User: The target is ferrous iron transport protein A from Oscillospiraceae.

Target sequence: MSLISLNTLAVGEKAYVSKLGFGAKDRRRMQDIGLIDGTRVECLGKAISGDPAAYLIRGAVIALRSEDAAKIAVSKI

Starting nanobody, numbered sequentially along the chain: QVQLQESGGGLVQAGGSLRLSCTASGRTSSILSAGWFRQAPGKDREFVAAIISDVRITDNAGSVKGRFTISRDNAKNTVYLQMNSLKPEDTAVYYCAANTNWRTLRSNEYDYWGQGTQVTVSS

Here is the predicted structure of the unmutated complex.
Amino acid sequence: MSLISLNTLAVGEKAYVSKLGFGAKDRRRMQDIGLIDGTRVECLGKAISGDPAAYLIRGAVIALRSEDAAKIAVSKI
Amino acid sequence: QVQLQESGGGLVQAGGSLRLSCTASGRTSSILSAGWFRQAPGKDREFVAAIISDVRITDNAGSVKGRFTISRDNAKNTVYLQMNSLKPEDTAVYYCAANTNWRTLRSNEYDYWGQGTQVTVSS
């Protein structure tokens, strides 16, 4: 089992959230939207440049910049 | 920041169509997603539709699916809401909103909001 950064998850791939690399304030905001340990995420699409990307998290869609997604450690399914 | 200006609202008969426009100015390259919300008198503001333009992903509330289409003209920094088959229950003030930070598309707490445009659908 190895952790990868969420921004490297390819379109259509799924993963489980393992660790957030944000400071306390941003970590709380991410957790409030459901990015907590064990939450399943799916990459729904990426801009042509690779930045930003769209993710499905507990039925909600969110756009993340690559720099923010990179702070989220996930375990690919 | 980002400033948003809605236009295109008005009075229309049931079954008719309107196209709302939302033009962004300021630091528009920082926008991740944009959306439309509406608020009828005495009701909470509700999500209508949102778009992540760079990824070509849209999301529509179930009550407007098949009738409303959100789109974006990147060259004009303008997001549109094409509203077809309008019903009296679509009567509301429609607000454009934009996120420059990570929020869900259906979040009620977008970073920037327009002042709203009235849509009135008569029977």

Advisor: Every structure and outcome here is computed, and none has been confirmed by experiment.

User: What happens to predicted affinity when W102->N is introduced into the binder?

Advisor: Predicted affinity falls sharply. W102, in CDR3, lies against the target's D26, R29, M30, I62, L64 and D68 and forms a backbone hydrogen bond to R29. With the small, polar asparagine, no reliable complex emerges, suggesting that the starting design depends on the large ring.

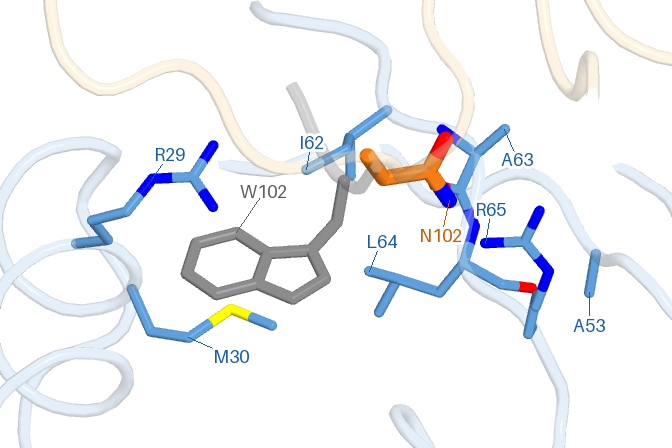
W102->N overlaid on the earlier pose near target R29, M30 and L64, with the old side chain gray, the new one orange and target residues blue. Dashes in these pictures mark polar contacts in a single prediction; the text counts only contacts that most of the models share.

User: Does V55->T + W102->N weaken modelled binding?

Advisor: Yes, modelled binding is far weaker. V55, in CDR2, rests on the target's G45, K46 and A47, and threonine makes it more polar. The variant has no trustworthy pose, but W102->N alone does the same, so threonine's effect is unclear.

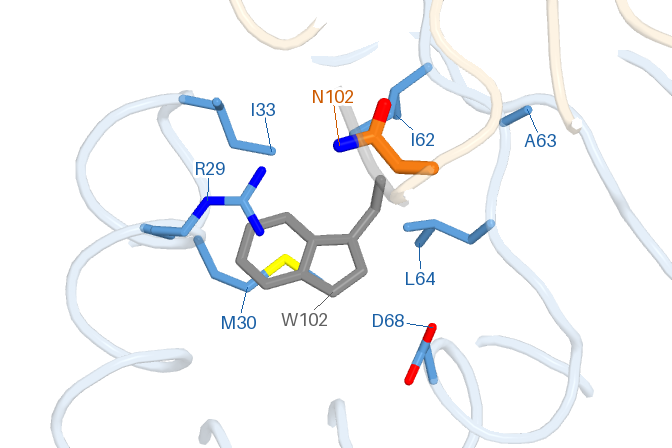
W102->N overlaid on the earlier pose near target M30, I33 and L64.

User: Is it true that S30->E + D54->L would leave predicted binding unaffected?

Advisor: No, predicted binding would drop. In CDR1, E30 keeps serine's backbone hydrogen bond to the target's R65 without gaining a salt bridge. In CDR2, L54 touches the target's P52, as aspartate does. These unchanged contacts don't explain the loss.

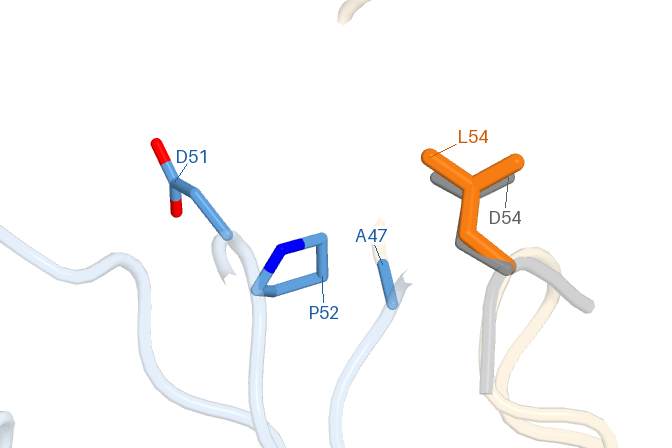
D54->L beside target A47, D51 and P52.

User: How does computed affinity respond to W102->F + T104->A?

Advisor: Computed affinity falls steeply, and the binder cannot be placed with confidence. Phenylalanine is smaller than tryptophan, and alanine trims a CDR3 side chain that meets the target's I33 and A60. Both could reduce nonpolar contact, though their shares cannot be separated.

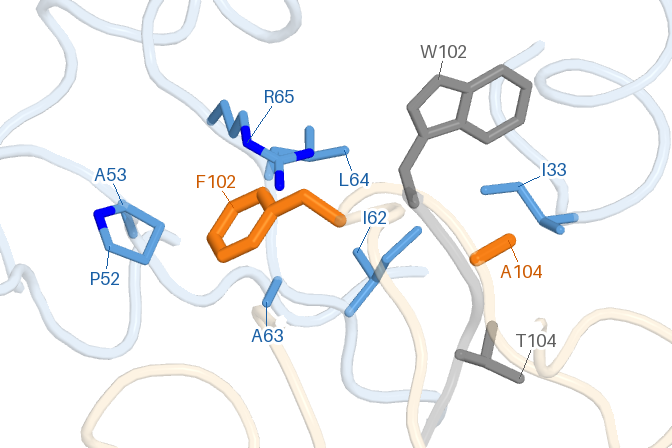
W102->F + T104->A overlaid on the earlier pose near target I33, I62 and L64.

User: Is L32->Y + W102->M expected to weaken binding?

Advisor: Yes, the expected loss is large. L32, in CDR1, sits against the target's P52 and R65, where tyrosine may be too bulky, while flexible methionine may substitute poorly for tryptophan's flat ring. With no dependable pose, both explanations remain guesses.

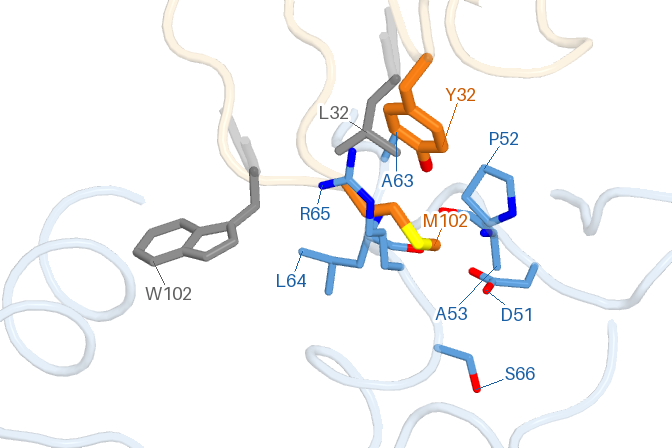
L32->Y + W102->M overlaid on the earlier pose near target P52, L64 and R65.

User: Would N101->D + R103->I leave modelled binding unaffected?

Advisor: No, modelled binding would rise. In CDR3, N101 only grazes the target's R29 and R65, while R103 puts a positive charge near R29. Now D101 forms a salt bridge with R29, despite lying near the target's negative D68, and I103 lightly touches the strand at V61, I62 and A63. Trading repulsion for attraction probably helps, though neither replacement is tested alone. Both enter the best design so far.

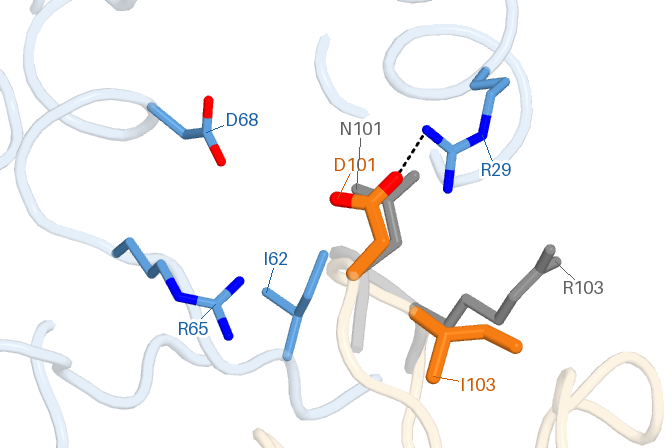
N101->D + R103->I near target R29, I62, R65 and D68.

User: What happens to predicted affinity when W102->N is made on this background?

Advisor: Predicted affinity falls sharply. W102 here covers the target's R29, M30, I62 and L64 and keeps its backbone hydrogen bond to R29. Asparagine again yields no credible pose, so D101 and I103 apparently cannot compensate for the missing ring.

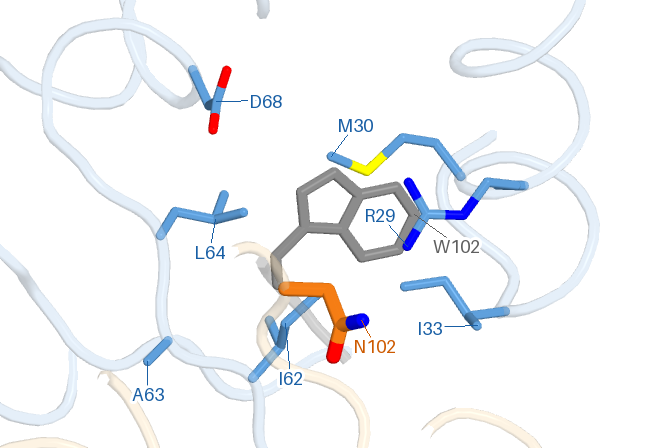
W102->N overlaid on the earlier pose near target R29, M30, I62 and L64.

User: Does S53->L weaken computed binding?

Advisor: No, it strengthens computed binding. Neither serine nor leucine at this CDR2 position makes lasting contact with the target, so contacts don't explain the gain. Leucine might influence the loop's shape. L53 joins D101 and I103 in the best design so far.

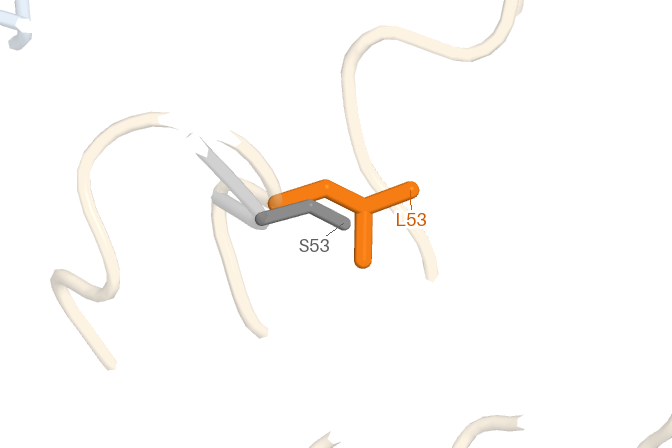
S53->L, with no target residue close enough to be drawn.

User: Is it true that V55->T + I57->V would leave predicted binding unaffected?

Advisor: No, predicted binding would drop. V55 spans the target's G45, K46, A47, P52 and A53, whereas threonine retains only K46 and P52. Nearby in CDR2, V57 keeps isoleucine's contacts with the target's L44 and A54, but the binder's D54 leaves P52. A more polar, less filled CDR2 surface plausibly fits this patch less well.

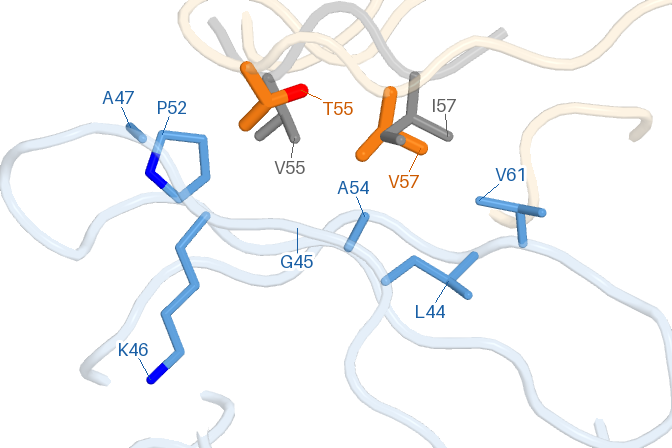
V55->T + I57->V near target L44, K46, P52 and A54.

User: What does T100->V + W102->N do to modelled affinity?

Advisor: Modelled affinity holds steady, and the best design so far is unchanged. V100 loses threonine's backbone hydrogen bond to the target's R65. N102 gives up the target's R29 and I62 but touches M30, L64 and D68, hydrogen bonding to D68 and the backbone of R65.

The binder's D101 gains a salt bridge with R65, I103 pairs backbones with the target's A63, and D59 reaches the target's V61. Meanwhile, binder residues S30, L32 and D54 lose their contacts with R65, A63 and P52, respectively. Gains and losses seem to balance.

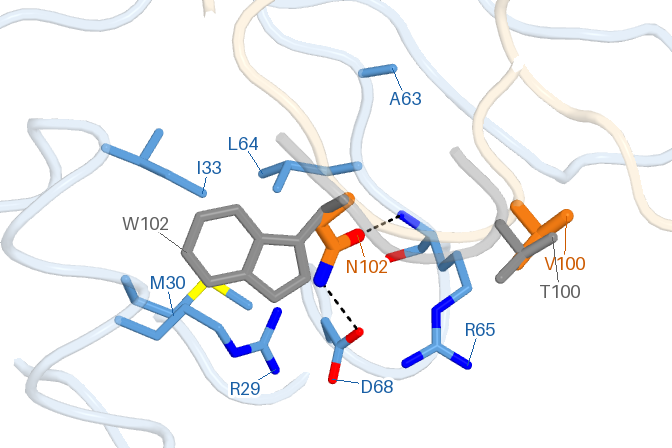
T100->V + W102->N near target M30, L64, R65 and D68.

User: Is I103->V + L105->V predicted to weaken binding?

Advisor: Yes, the predicted drop is large. V103 remains in slight contact with the target, V105 keeps leucine's packing and backbone pairing with the target's V61, and the binder's W102 even gains the target's I33. The contacts offer little explanation. Shorter side chains may support CDR3 less well.

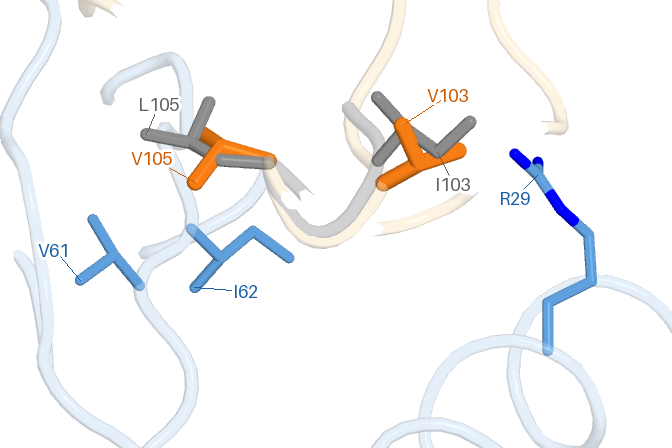
I103->V + L105->V near target R29, V61 and I62.

User: Would D54->N + V55->T leave computed binding unaffected?

Advisor: No, computed binding would drop. N54 leaves the target's P52 and only brushes A47 and I48, while T55 keeps just A47 from valine's patch. The binder's I57 and W102 pick up the target's G45 and I33, respectively, apparently too little to compensate. Reduced CDR2 packing again accompanies threonine, though it is never tested alone.

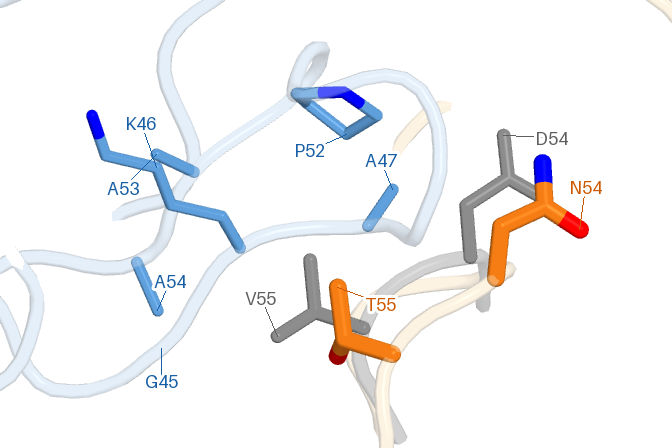
D54->N + V55->T near target K46, A47 and P52.

User: What happens to expected affinity with I52->L + D54->F?

Advisor: Expected affinity falls. In CDR2, I52 fits against the target's A54 and A63, which leucine scarcely reaches. F54 spreads over the target's A47, P52, A53, A54 and A63, but the binder's V55 loses A47, P52 and A53. The ring seems to displace a neighbor's contacts more than add to them.

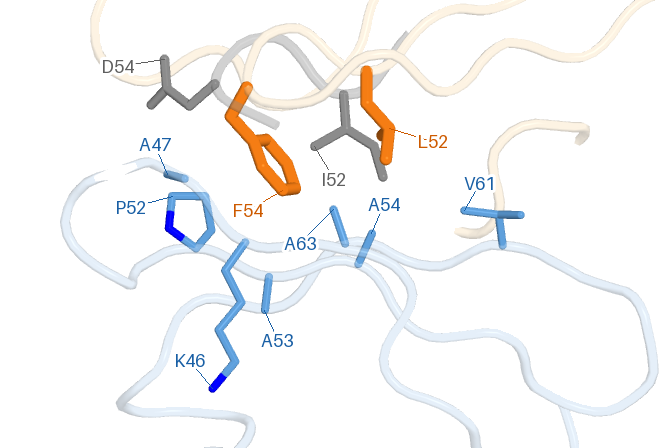
I52->L + D54->F near target A47, P52, A54 and A63.

User: Does W102->N alone weaken predicted binding with L53 in place?

Advisor: No, predicted binding looks unaffected, so the variant is not carried forward. Tryptophan's contacts with the target's R29, M30 and I62 disappear, but N102 touches L64 and hydrogen bonds to D68 and the backbone of R65. The binder's I103 pairs backbones with A63, T104 meets I62 and D59 meets V61, while S30, L32 and D54 again lose contacts.

The same replacement is very costly without L53, so that leucine appears to permit this alternative arrangement, by a route the contacts don't reveal.

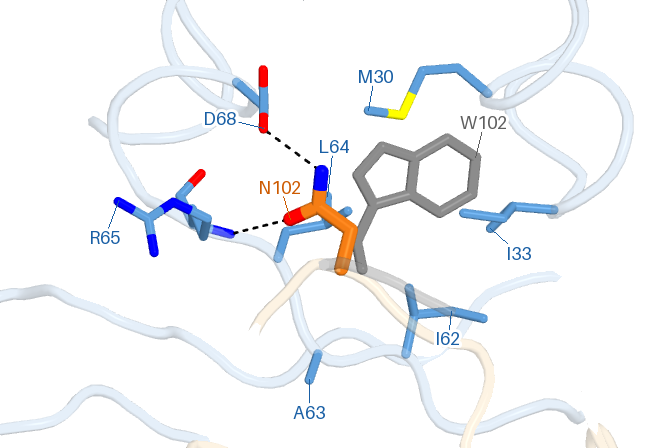
W102->N near target L64, R65 and D68.

User: Is it true that I52->K + W102->F would leave modelled binding unaffected?

Advisor: No, modelled binding would drop steeply, with no convincing pose. Lysine brings a charge to a position facing the target's nonpolar A54 and A63. Phenylalanine has neither tryptophan's size nor asparagine's hydrogen-bonding side chain. Either could be responsible.

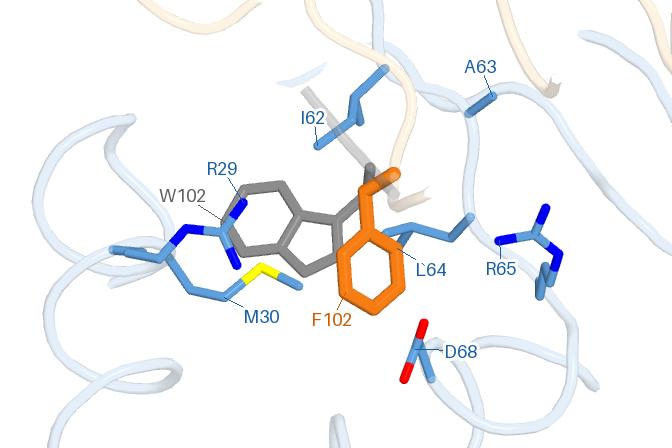
W102->F overlaid on the earlier pose near target R29, M30 and L64.

User: How does computed affinity change with W102->L + T104->S?

Advisor: Computed affinity falls a long way. L102 touches the target's R29, M30, I33 and L64 but loses I62 and the backbone hydrogen bond to R29. S104 lacks threonine's methyl group, leaves the target's I33 and only skims A60, V61 and I62. Packing probably thins, with no new hydrogen bonds in return.

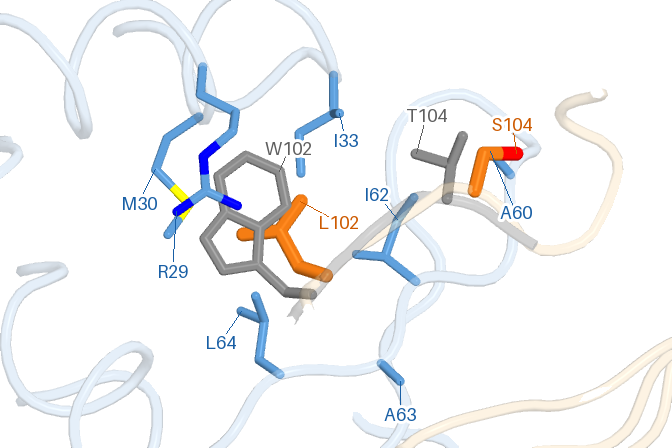
W102->L + T104->S near target R29, I33, A60 and I62.

User: Is W102->F + I103->P expected to weaken binding?

Advisor: Yes, expected binding is much weaker. F102 retains only its packing against the target's R29, while P103 settles against M30, I33 and L64 and pairs backbones with A63. The binder's D101 loses both its salt bridge with R29 and its closeness to D68, and T104 leaves the target's A60. Rigid proline may reshape CDR3, but its effect cannot be separated from phenylalanine's.

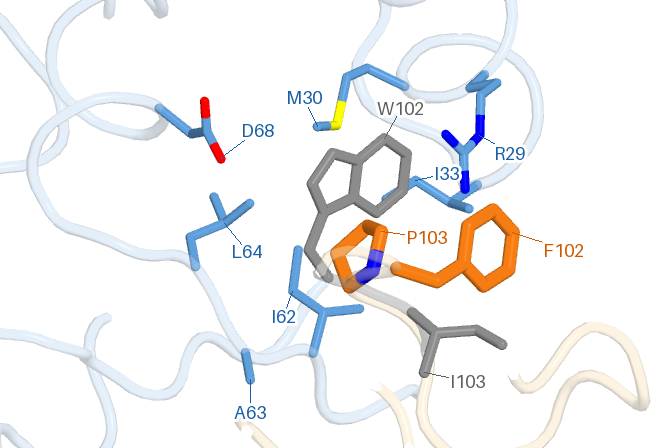
W102->F + I103->P near target R29, M30, I33 and L64.

User: Would S33->A + W102->N leave predicted binding unaffected?

Advisor: No, predicted binding would rise, and both replacements are kept. Binder position 33, in CDR1, has no persistent target contact as serine or alanine. N102 again trades tryptophan's broad packing for contact with the target's L64 and hydrogen bonds to D68 and the backbone of R65. The binder's D101 adds a salt bridge with R65, I103 pairs backbones with A63 and D59 meets V61, while S30, L32 and D54 lose contacts as before.

Since W102->N alone is neutral on this background, A33 appears to tip the balance, perhaps by steadying the loops. It is never tested with tryptophan retained.

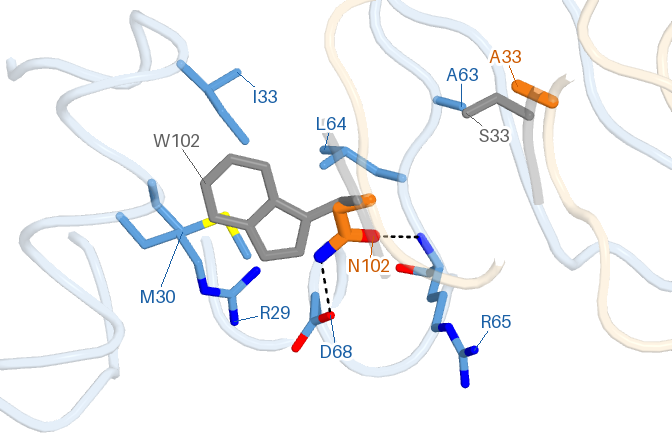
S33->A + W102->N, with target L64, R65 and D68 among the residues drawn.

User: Which design is best overall, and what does this target want from a binder?

Advisor: The best carries S33->A + S53->L + N101->D + W102->N + R103->I. It is predicted to bind far better than the start, with a confidently modelled interface.

Final sequence: QVQLQESGGGLVQAGGSLRLSCTASGRTSSILAAGWFRQAPGKDREFVAAIILDVRITDNAGSVKGRFTISRDNAKNTVYLQMNSLKPEDTAVYYCAANTDNITLRSNEYDYWGQGTQVTVSS

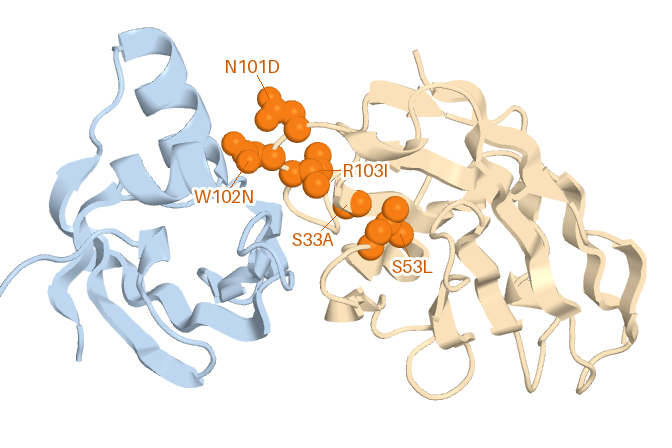
The whole final complex, with the target pale blue, the binder pale orange and side chains that differ from the start as orange spheres.

The predictions favor a CDR3 that runs along the target's strand, with I103 and L105 pairing backbones with A63 and V61, and T104 resting on I62. Near the target's R29 and R65, they favor an acidic residue at binder position 101 together with an uncharged one at 103, while T100 supplies a backbone hydrogen bond to R65.

Binder position 102 suits either tryptophan, covering the target's helix and strand, or asparagine, hydrogen bonding to D68 and the backbone of R65. Asparagine is tolerated only with L53 present and does best with A33 too, although neither steadily touches the target.

Elsewhere, the predictions favor keeping the binder nonpolar: L32 on the target's P52, I52 on A54 and A63, V55 on G45, K46, A47 and P52, and I57 on L44 and A54. They disfavor variants with phenylalanine, leucine or methionine at 102, shortened side chains at 103 to 105, threonine at 55, or replacements at 52 or 54. Those warnings come from paired replacements, so blame on any single residue remains uncertain.